# Reading a nanobody interface on a PaaI family thioesterase

The target is a PaaI family thioesterase from Comamonadaceae, possibly one domain of the full protein. The site combines one face of a helix with neighbouring strands and loops, where hydrophobic side chains lie among glutamines and arginines.

Target sequence: MDEEVRLMGLLQQALVSAARTRLNDTARALGATDISVVFTAPARGELQASGQATGGGRSVCFCEAELRDAAGQSVARAMGTFRYRAASGA

Starting nanobody: QVQLVETGGGLVQPGGSLRLSCTASGFTFSDYVMNWVRQAPGKGLEWLSSITETGVVKFYADSVKGRFTISRDNAKNTLYLQMNSLQPDDTAVYFCAKEANSFGYFELDYWGQGTQVTVSS

Backbone model:
């Protein structure tokens, strides 16, 4: 797996986790409207991912995420917009 | 067909520990992000933790960070939640949930029946 794809996967999951923290009454489906990523330093060693919701309304969530290396250096940051919707089920 | 079965719940004293297990069948377990969610009496659903497909990266809600550890054993199709330093506020039904594997679309599409955890002195 290419390094950029791995970093984007980690950031995506941190954004999703932040959106889930904001919506805490049911498990709802989340659709990403947009995700943007800024790479700020080379990835070295183990990475830690974090995310938080920064705003939103009844049907949308704005989230941000960051990857840091073991030394605490920012490696990448992301912002994303997610829509909450009723789970369609399978 | 997808099935998720939680076990390991029970009654514990404050400060105690429990380990929950979730056995999966009917899908390729290692292809999916897995989650733990809980519902305290009279409350809504609270997401607790997620673990990536390979088990390398883990995410936690602030309410459980440092006390709970999610893990998975893909060879055994089993998801785990190690819960330490349990407090009465952790009393809830705990659910294992499978995340749908769709690009840009994130849904907890299948859930287990849940296992009761009760923390009381």
């Amino acid at each position: 797996m290419d390094e950029e794809v791995r970093l984007m996967g980690l950031l995506q999951q941190a954004l999703v986790s932040a959106a889930r923290t904001r919506l805490n009454d049911t498990a709802r489906a989340l659709g990403a409207t947009d995700i943007s990523v800024v790479f700020t330093a080379p990835a070295r060693g183990e990475l830690q991912a974090s995310g938080q919701a920064t705003g939103g309304g009844r049907s949308v969530c704005f989230c941000e995420a960051e990857l840091r290396d073991a030394a605490g250096q920012s490696v990448a940051r992301a912002m994303g917009t997610f829509r909450y919707r009723a789970a369609s089920g399978a | 067909q997808v099935q998720l079965v939680e076990t390991g719940g029970g009654l514990v004293q404050p400060g105690g520990s429990l380990r929950l297990s979730c056995t999966a069948s009917g899908f390729t377990f290692s292809d999916y992000v897995m989650n733990w969610v809980r519902q305290a009496p009279g409350k809504g659903l609270e997401w607790l933790s997620s673990i990536t497909e390979t088990g390398v990266v883990k995410f936690y809600a602030d309410s459980v960070k440092g006390r709970f550890t999610i893990s998975r054993d893909n060879a055994k199709n089993t998801l785990y939640l190690q819960m330490n330093s349990l407090q009465p506020d952790d009393t809830a039904v705990y659910f294992c949930a499978k995340e749908a594997n769709s690009f840009g679309y994130f849904e907890l599409d299948y859930w287990g029946q849940g296992t009761q955890v009760t923390v009381s002195s």

Every structure here is a prediction, and every outcome is computed from those structures, with nothing measured. Residues are numbered sequentially along each chain, without an antibody numbering scheme. All replacements are in the nanobody, and each mutant is compared with its parent, the best design up to that point.

## 1. What does F106L do?

The mutant underperforms in silico. In the parent, Phe106 of CDR3 rests against the target's Gln12, Val16, Leu30 and Phe82, and its backbone hydrogen-bonds to that of Leu30. With leucine, the nanobody cannot be placed reliably. The smaller side chain may fill this largely hydrophobic patch too poorly.

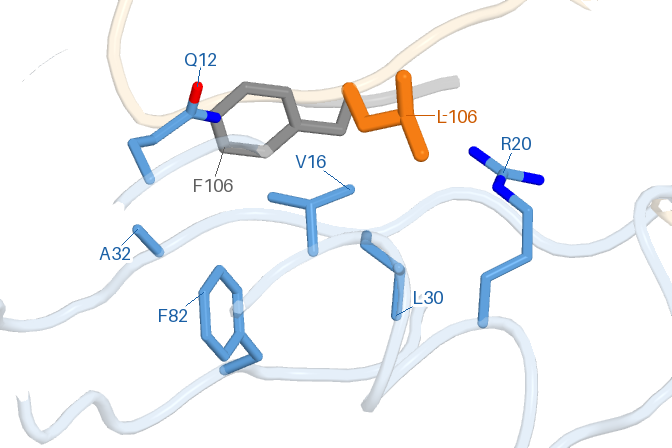
F106L is shown with the old side chain in gray, the new one in orange, and target residues including Gln12, Val16, Leu30 and Phe82 in blue. Dashes in these pictures mark polar contacts in a single prediction; the discussion ignores those that don't recur across predictions.

## 2. How does V56E+V57L fare?

This CDR2 pair comes out ahead in the prediction and becomes the parent. Val56 has no lasting contact, whereas Glu56 forms a salt bridge with target Arg6 and lies against target Leu10. Leu57 keeps valine's contact with Leu10 and also reaches the target's Gln48 and Ala49.

Nearby, binder Ser50 gains a hydrogen bond to target Ser17, and binder Thr52 meets Leu10. Both charge pairing and longer reach plausibly help, but their shares cannot be separated.

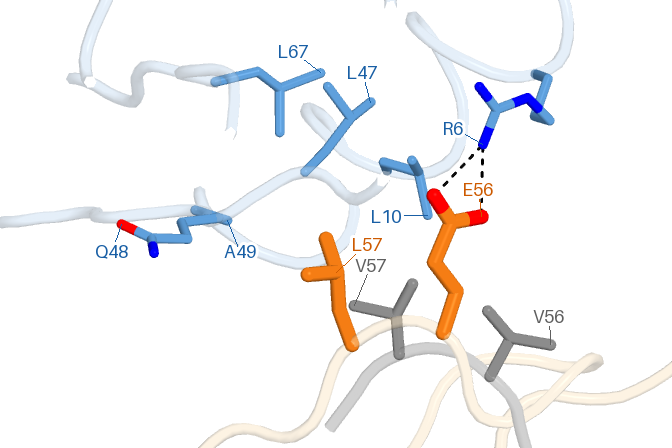
V56E+V57L is shown with target Arg6, Leu10, Gln48 and Ala49.

## 3. What follows from T52V+E107R?

The mutant outperforms its parent in silico, and both replacements carry forward. Val52 in CDR2 touches target Leu10 and Gln13 as threonine does, with a methyl in place of the hydroxyl. Arg107 in CDR3 stays against target Ala29 but gives up glutamate's contact with Ala87 and hydrogen bonds to Ser88.

Binder Phe103 and the Gly104 backbone now engage target Gln12, while binder Ser50 loses its bond to target Ser17 and binder Leu108 loses its packing against target Arg20. A more hydrophobic neighbour for Leu10 or a better seated CDR3 could account for the gain.

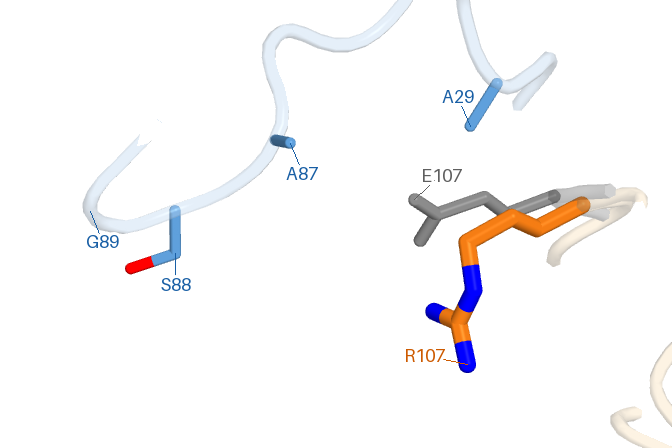
E107R is shown with target Ala29, Ala87, Ser88 and Gly89.

## 4. Where does D31N+F59L land?

It draws about level in the prediction, so the parent stays. Position 31 in CDR1 makes no steady contact with either side chain. In CDR2, Leu59 retains phenylalanine's contacts with the target helix at Gln13, Ala14 and Ser17 but misses Ala49. Binder Leu57 lets go of target Gln48, while the framework gains contacts with target Thr26. The ring at position 59 appears dispensable here.

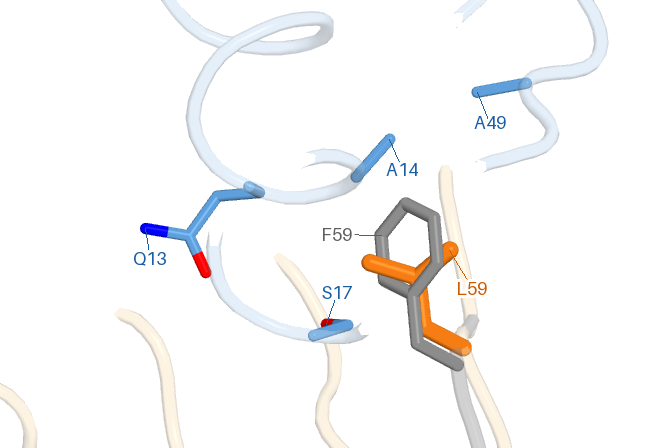
F59L is shown with target Gln13, Ala14, Ser17 and Ala49.

## 5. What about F59L+G104L?

This combination comes out behind in the prediction. Leu59 behaves as in mutant 4, which points to G104L in CDR3 as the likely cause. Gly104 makes backbone hydrogen bonds to target Gln12 and Ala32. Leucine keeps the Ala32 bond and adds packing there, but the Gln12 bond disappears, as does binder Phe103's contact with that residue. A side chain here may keep the loop from settling against the helix.

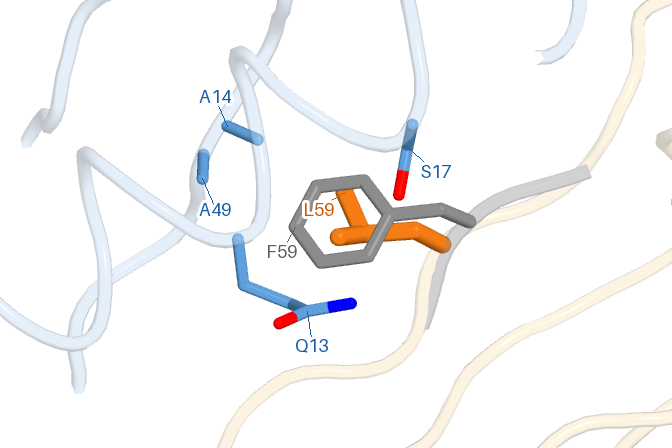
Target Gln13, Ala14, Ser17 and Ala49 are drawn around F59L.

## 6. How does L57I+Y105F compare?

It underperforms by a wide margin in silico. Ile57 still touches target Leu10 and Ala49 but no longer reaches Gln48. In CDR3, Phe105 keeps tyrosine's contacts with target Ala29 and Arg85, yet its neighbour Phe106 trades the target's Gln12 and Phe82 for Arg20. Removing the tyrosine hydroxyl may unsettle CDR3, although the replacement at 57 could also contribute.

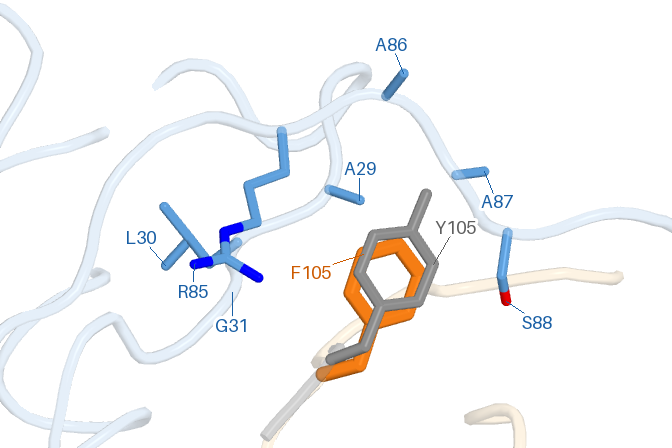
Y105F is shown with target Ala29, Leu30, Gly31 and Arg85.

## 7. What happens with F106R?

The prediction puts this mutant behind the parent. Arg106 preserves the backbone bond to target Leu30, touches Gln12 and Val16, and adds a hydrogen bond to Gln13. However, packing against Leu30 and Phe82 is lost, along with binder Gly104's bond to Gln12. A new polar contact seems a poor exchange for a ring among hydrophobic side chains.

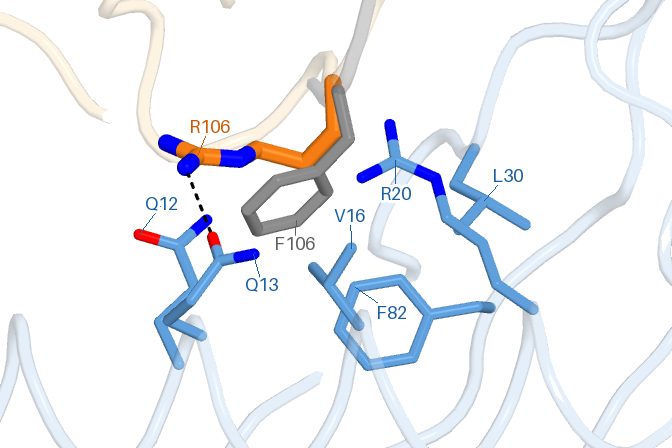
F106R is shown with target Gln12, Gln13, Val16, Leu30 and Phe82.

## 8. What is the effect of A100T?

The mutant outperforms in silico and is the new parent. Neither alanine nor threonine at this CDR3 position holds a contact with the target. The differences appear in the framework: Val37 meets target Thr26, and the backbones of Leu45 and Trp47 hydrogen-bond to it. Binder Trp47 also gives up its packing against Thr26 and its bond to target Asn24. The effect is presumably indirect, perhaps through loop shape, and the contacts do not show how it arises.

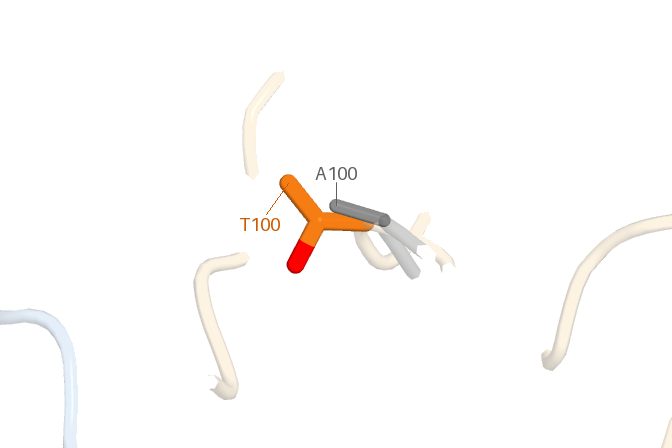
A100T is shown with no target residue near enough to draw.

## 9. How does E56D+E99F turn out?

It comes out far behind in the prediction. In the parent, Glu56 pairs with target Arg6, and Glu99 of CDR3 pairs with target Arg20. The mutant yields no trustworthy complex. Aspartate keeps the charge but shortens the reach, and phenylalanine removes the charge altogether, so disruption of either or both salt bridges is a reasonable explanation.

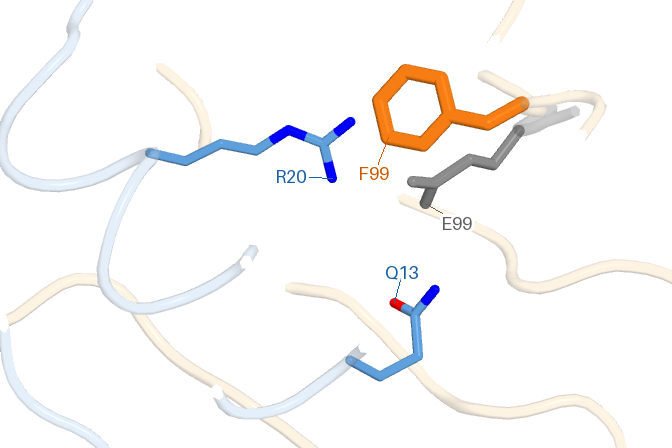
E99F is overlaid on the parent's pose beside target Gln13 and Arg20.

## 10. What comes of V33M+Y105F?

The pair underperforms heavily in silico. The parent's Val33, in CDR1, touches target Gln13, and its Tyr105 lies against target Ala29 and Arg85. The mutant's position is too uncertain for new contacts to be read. Methionine may crowd the helix, but the hydroxyl loss shared with mutant 6 is also suspect.

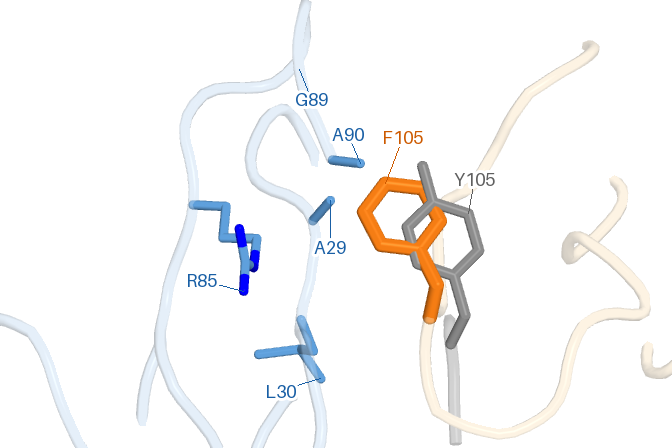
Y105F is shown near target Ala29, Leu30 and Arg85.

## 11. Where does F106Y+R107E stand?

It comes out behind the parent in the prediction. Tyr106 keeps phenylalanine's contacts and adds a hydrogen bond to target Gln12. Glu107, the starting residue, recovers target Ala87 and Ser88 and bonds to the Gly89 backbone. Other hydrogen bonds appear too, but those from binder Leu45 and Trp47 to target Thr26 vanish.

Extra hydrogen bonds therefore do not guarantee a better prediction. The cost might lie in burying a hydroxyl, reversing the charge or shifting the framework.

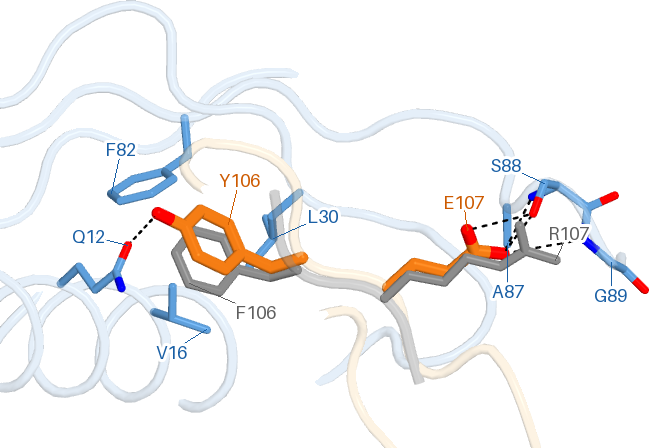
F106Y+R107E is shown with target Gln12, Val16, Leu30, Phe82, Ala87 and Ser88.

## 12. What does F59H+F106W bring?

In silico, it underperforms severely. The parent's Phe59 covers the target helix around Ala14, while its Phe106 occupies the patch around target Val16 and Phe82. No dependable arrangement emerges for the mutant. Histidine may be too polar for the first surface, or tryptophan too bulky for the second.

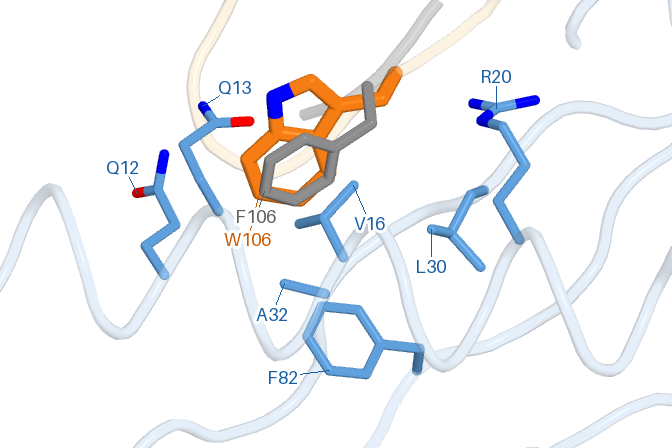
F106W is shown with target Gln12, Val16, Leu30 and Phe82.

## 13. How does L108N fare?

This mutant falls far behind in the prediction. Leu108 of CDR3 only grazes target Arg20 and Thr26, yet asparagine leaves the complex without a convincing model. Such light contacts do not explain the size of the loss. Leucine may instead support CDR3 through hydrophobic packing within the nanobody.

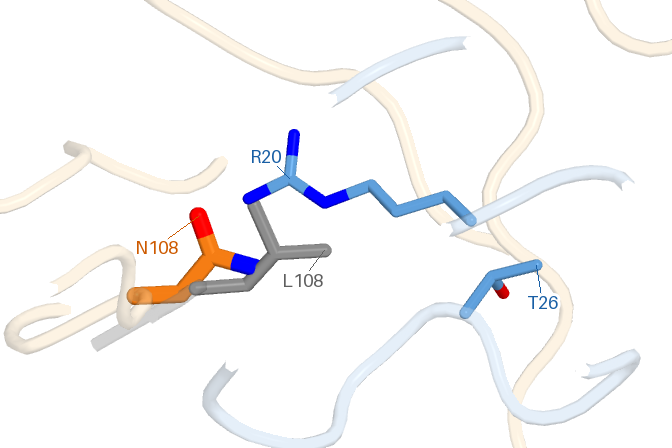
L108N is shown with target Arg20 and Thr26.

## 14. What happens with Y105R?

The replacement greatly underperforms in silico. Tyr105 rests against target Ala29 and Arg85. Arg105 loses Ala29 and brings its positive charge close to Arg85, while binder Phe103 loses touch with target Ile35. Repulsion probably contributes, on top of losing a tyrosine that seems particularly suited to this spot.

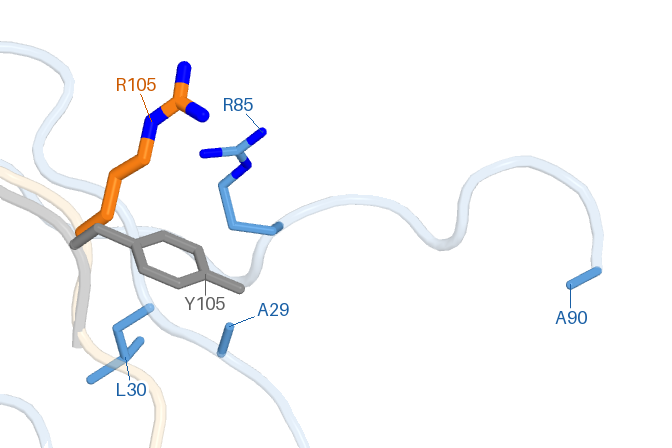
Y105R is shown with target Ala29, Leu30, Arg85 and Ala90.

## 15. How does Y105F+F106Y compare?

It lands far behind the parent in the prediction. Both rings keep their partners, and Tyr106 adds a hydrogen bond to target Gln12 as binder Gly104 loses its own. These modest shifts hardly explain the drop. Mutant 11 also carries F106Y and suffers less, whereas every mutant with Y105F trails badly. This suggests that the Tyr105 hydroxyl matters, though its removal is not tested alone.

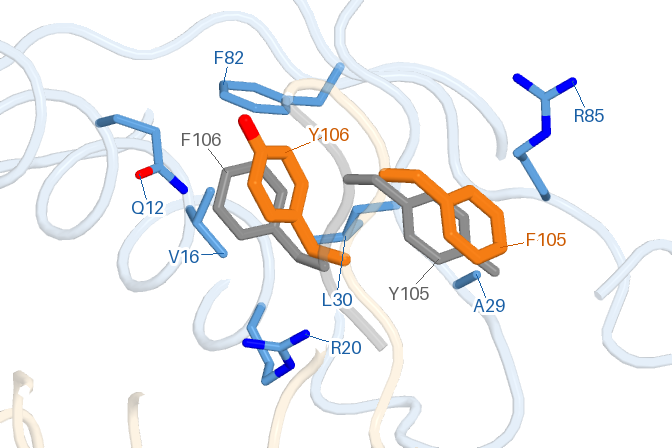
Y105F+F106Y is shown with target Gln12, Val16, Ala29, Leu30, Phe82 and Arg85.

## 16. What follows from T100S+G104L?

The mutant underperforms in silico. Ser100, like threonine, has no stable target contact. Leu104 again gains packing against target Ala32 at the expense of the Gln12 bond. Binder Phe103 loses target Met8, and the framework bonds to target Thr26 that accompany A100T disappear. The result fits a preference for glycine at 104, but serine may share the blame.

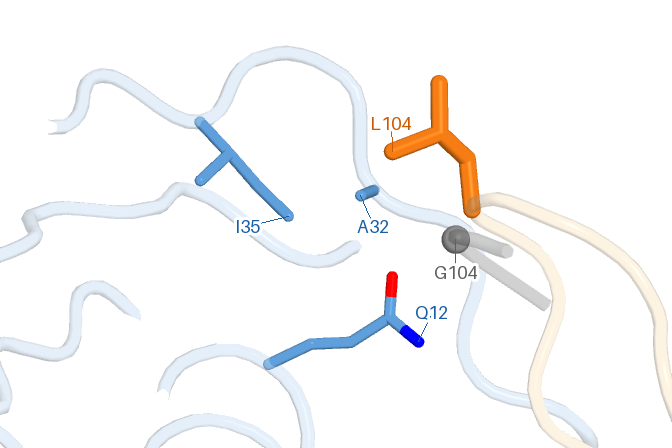
G104L is shown with target Gln12, Ala32 and Ile35.

## The resulting design

The best of the series is mutant 8, which carries T52V+E56's originating replacement V56E, together with V57L+A100T+E107R. It comes out far ahead of the starting nanobody in the prediction, with a confidently modelled interface.

Final sequence: QVQLVETGGGLVQPGGSLRLSCTASGFTFSDYVMNWVRQAPGKGLEWLSSIVETGELKFYADSVKGRFTISRDNAKNTLYLQMNSLQPDDTAVYFCAKETNSFGYFRLDYWGQGTQVTVSS

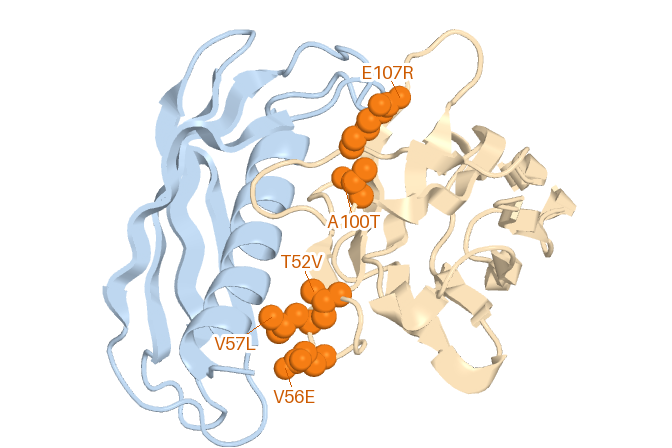
The whole final complex is shown with the target in pale blue, the nanobody in pale orange, and side chains that differ from the start as orange spheres.

## What this target wants from a binder

The predictions favor a CDR3 that hydrogen-bonds through its backbone to the target strand at Leu30 and Ala32. They prefer glycine at binder position 104, tyrosine at 105 against target Ala29 and Arg85, and phenylalanine at 106 among target Val16, Leu30 and Phe82. Binder Thr100 and Leu108 are favored despite little or no direct contact.

Along the helix, the best design places hydrophobic Val33, Val52, Leu57 and Phe59 around target Leu10, Gln13 and Ala14, with leucine apparently tolerated at 59. Its Glu56 and Glu99 pair with target Arg6 and Arg20, its Arg107 touches target Ala29, and its framework holds target Thr26. The evidence for these side chains comes from paired replacements, so their individual importance is less certain.

The predictions disfavor leucine or arginine at 106, a positive charge at 105 and asparagine at 108. They also argue, less directly, against adding bulk at 104, removing the Tyr105 hydroxyl or disturbing the salt bridges.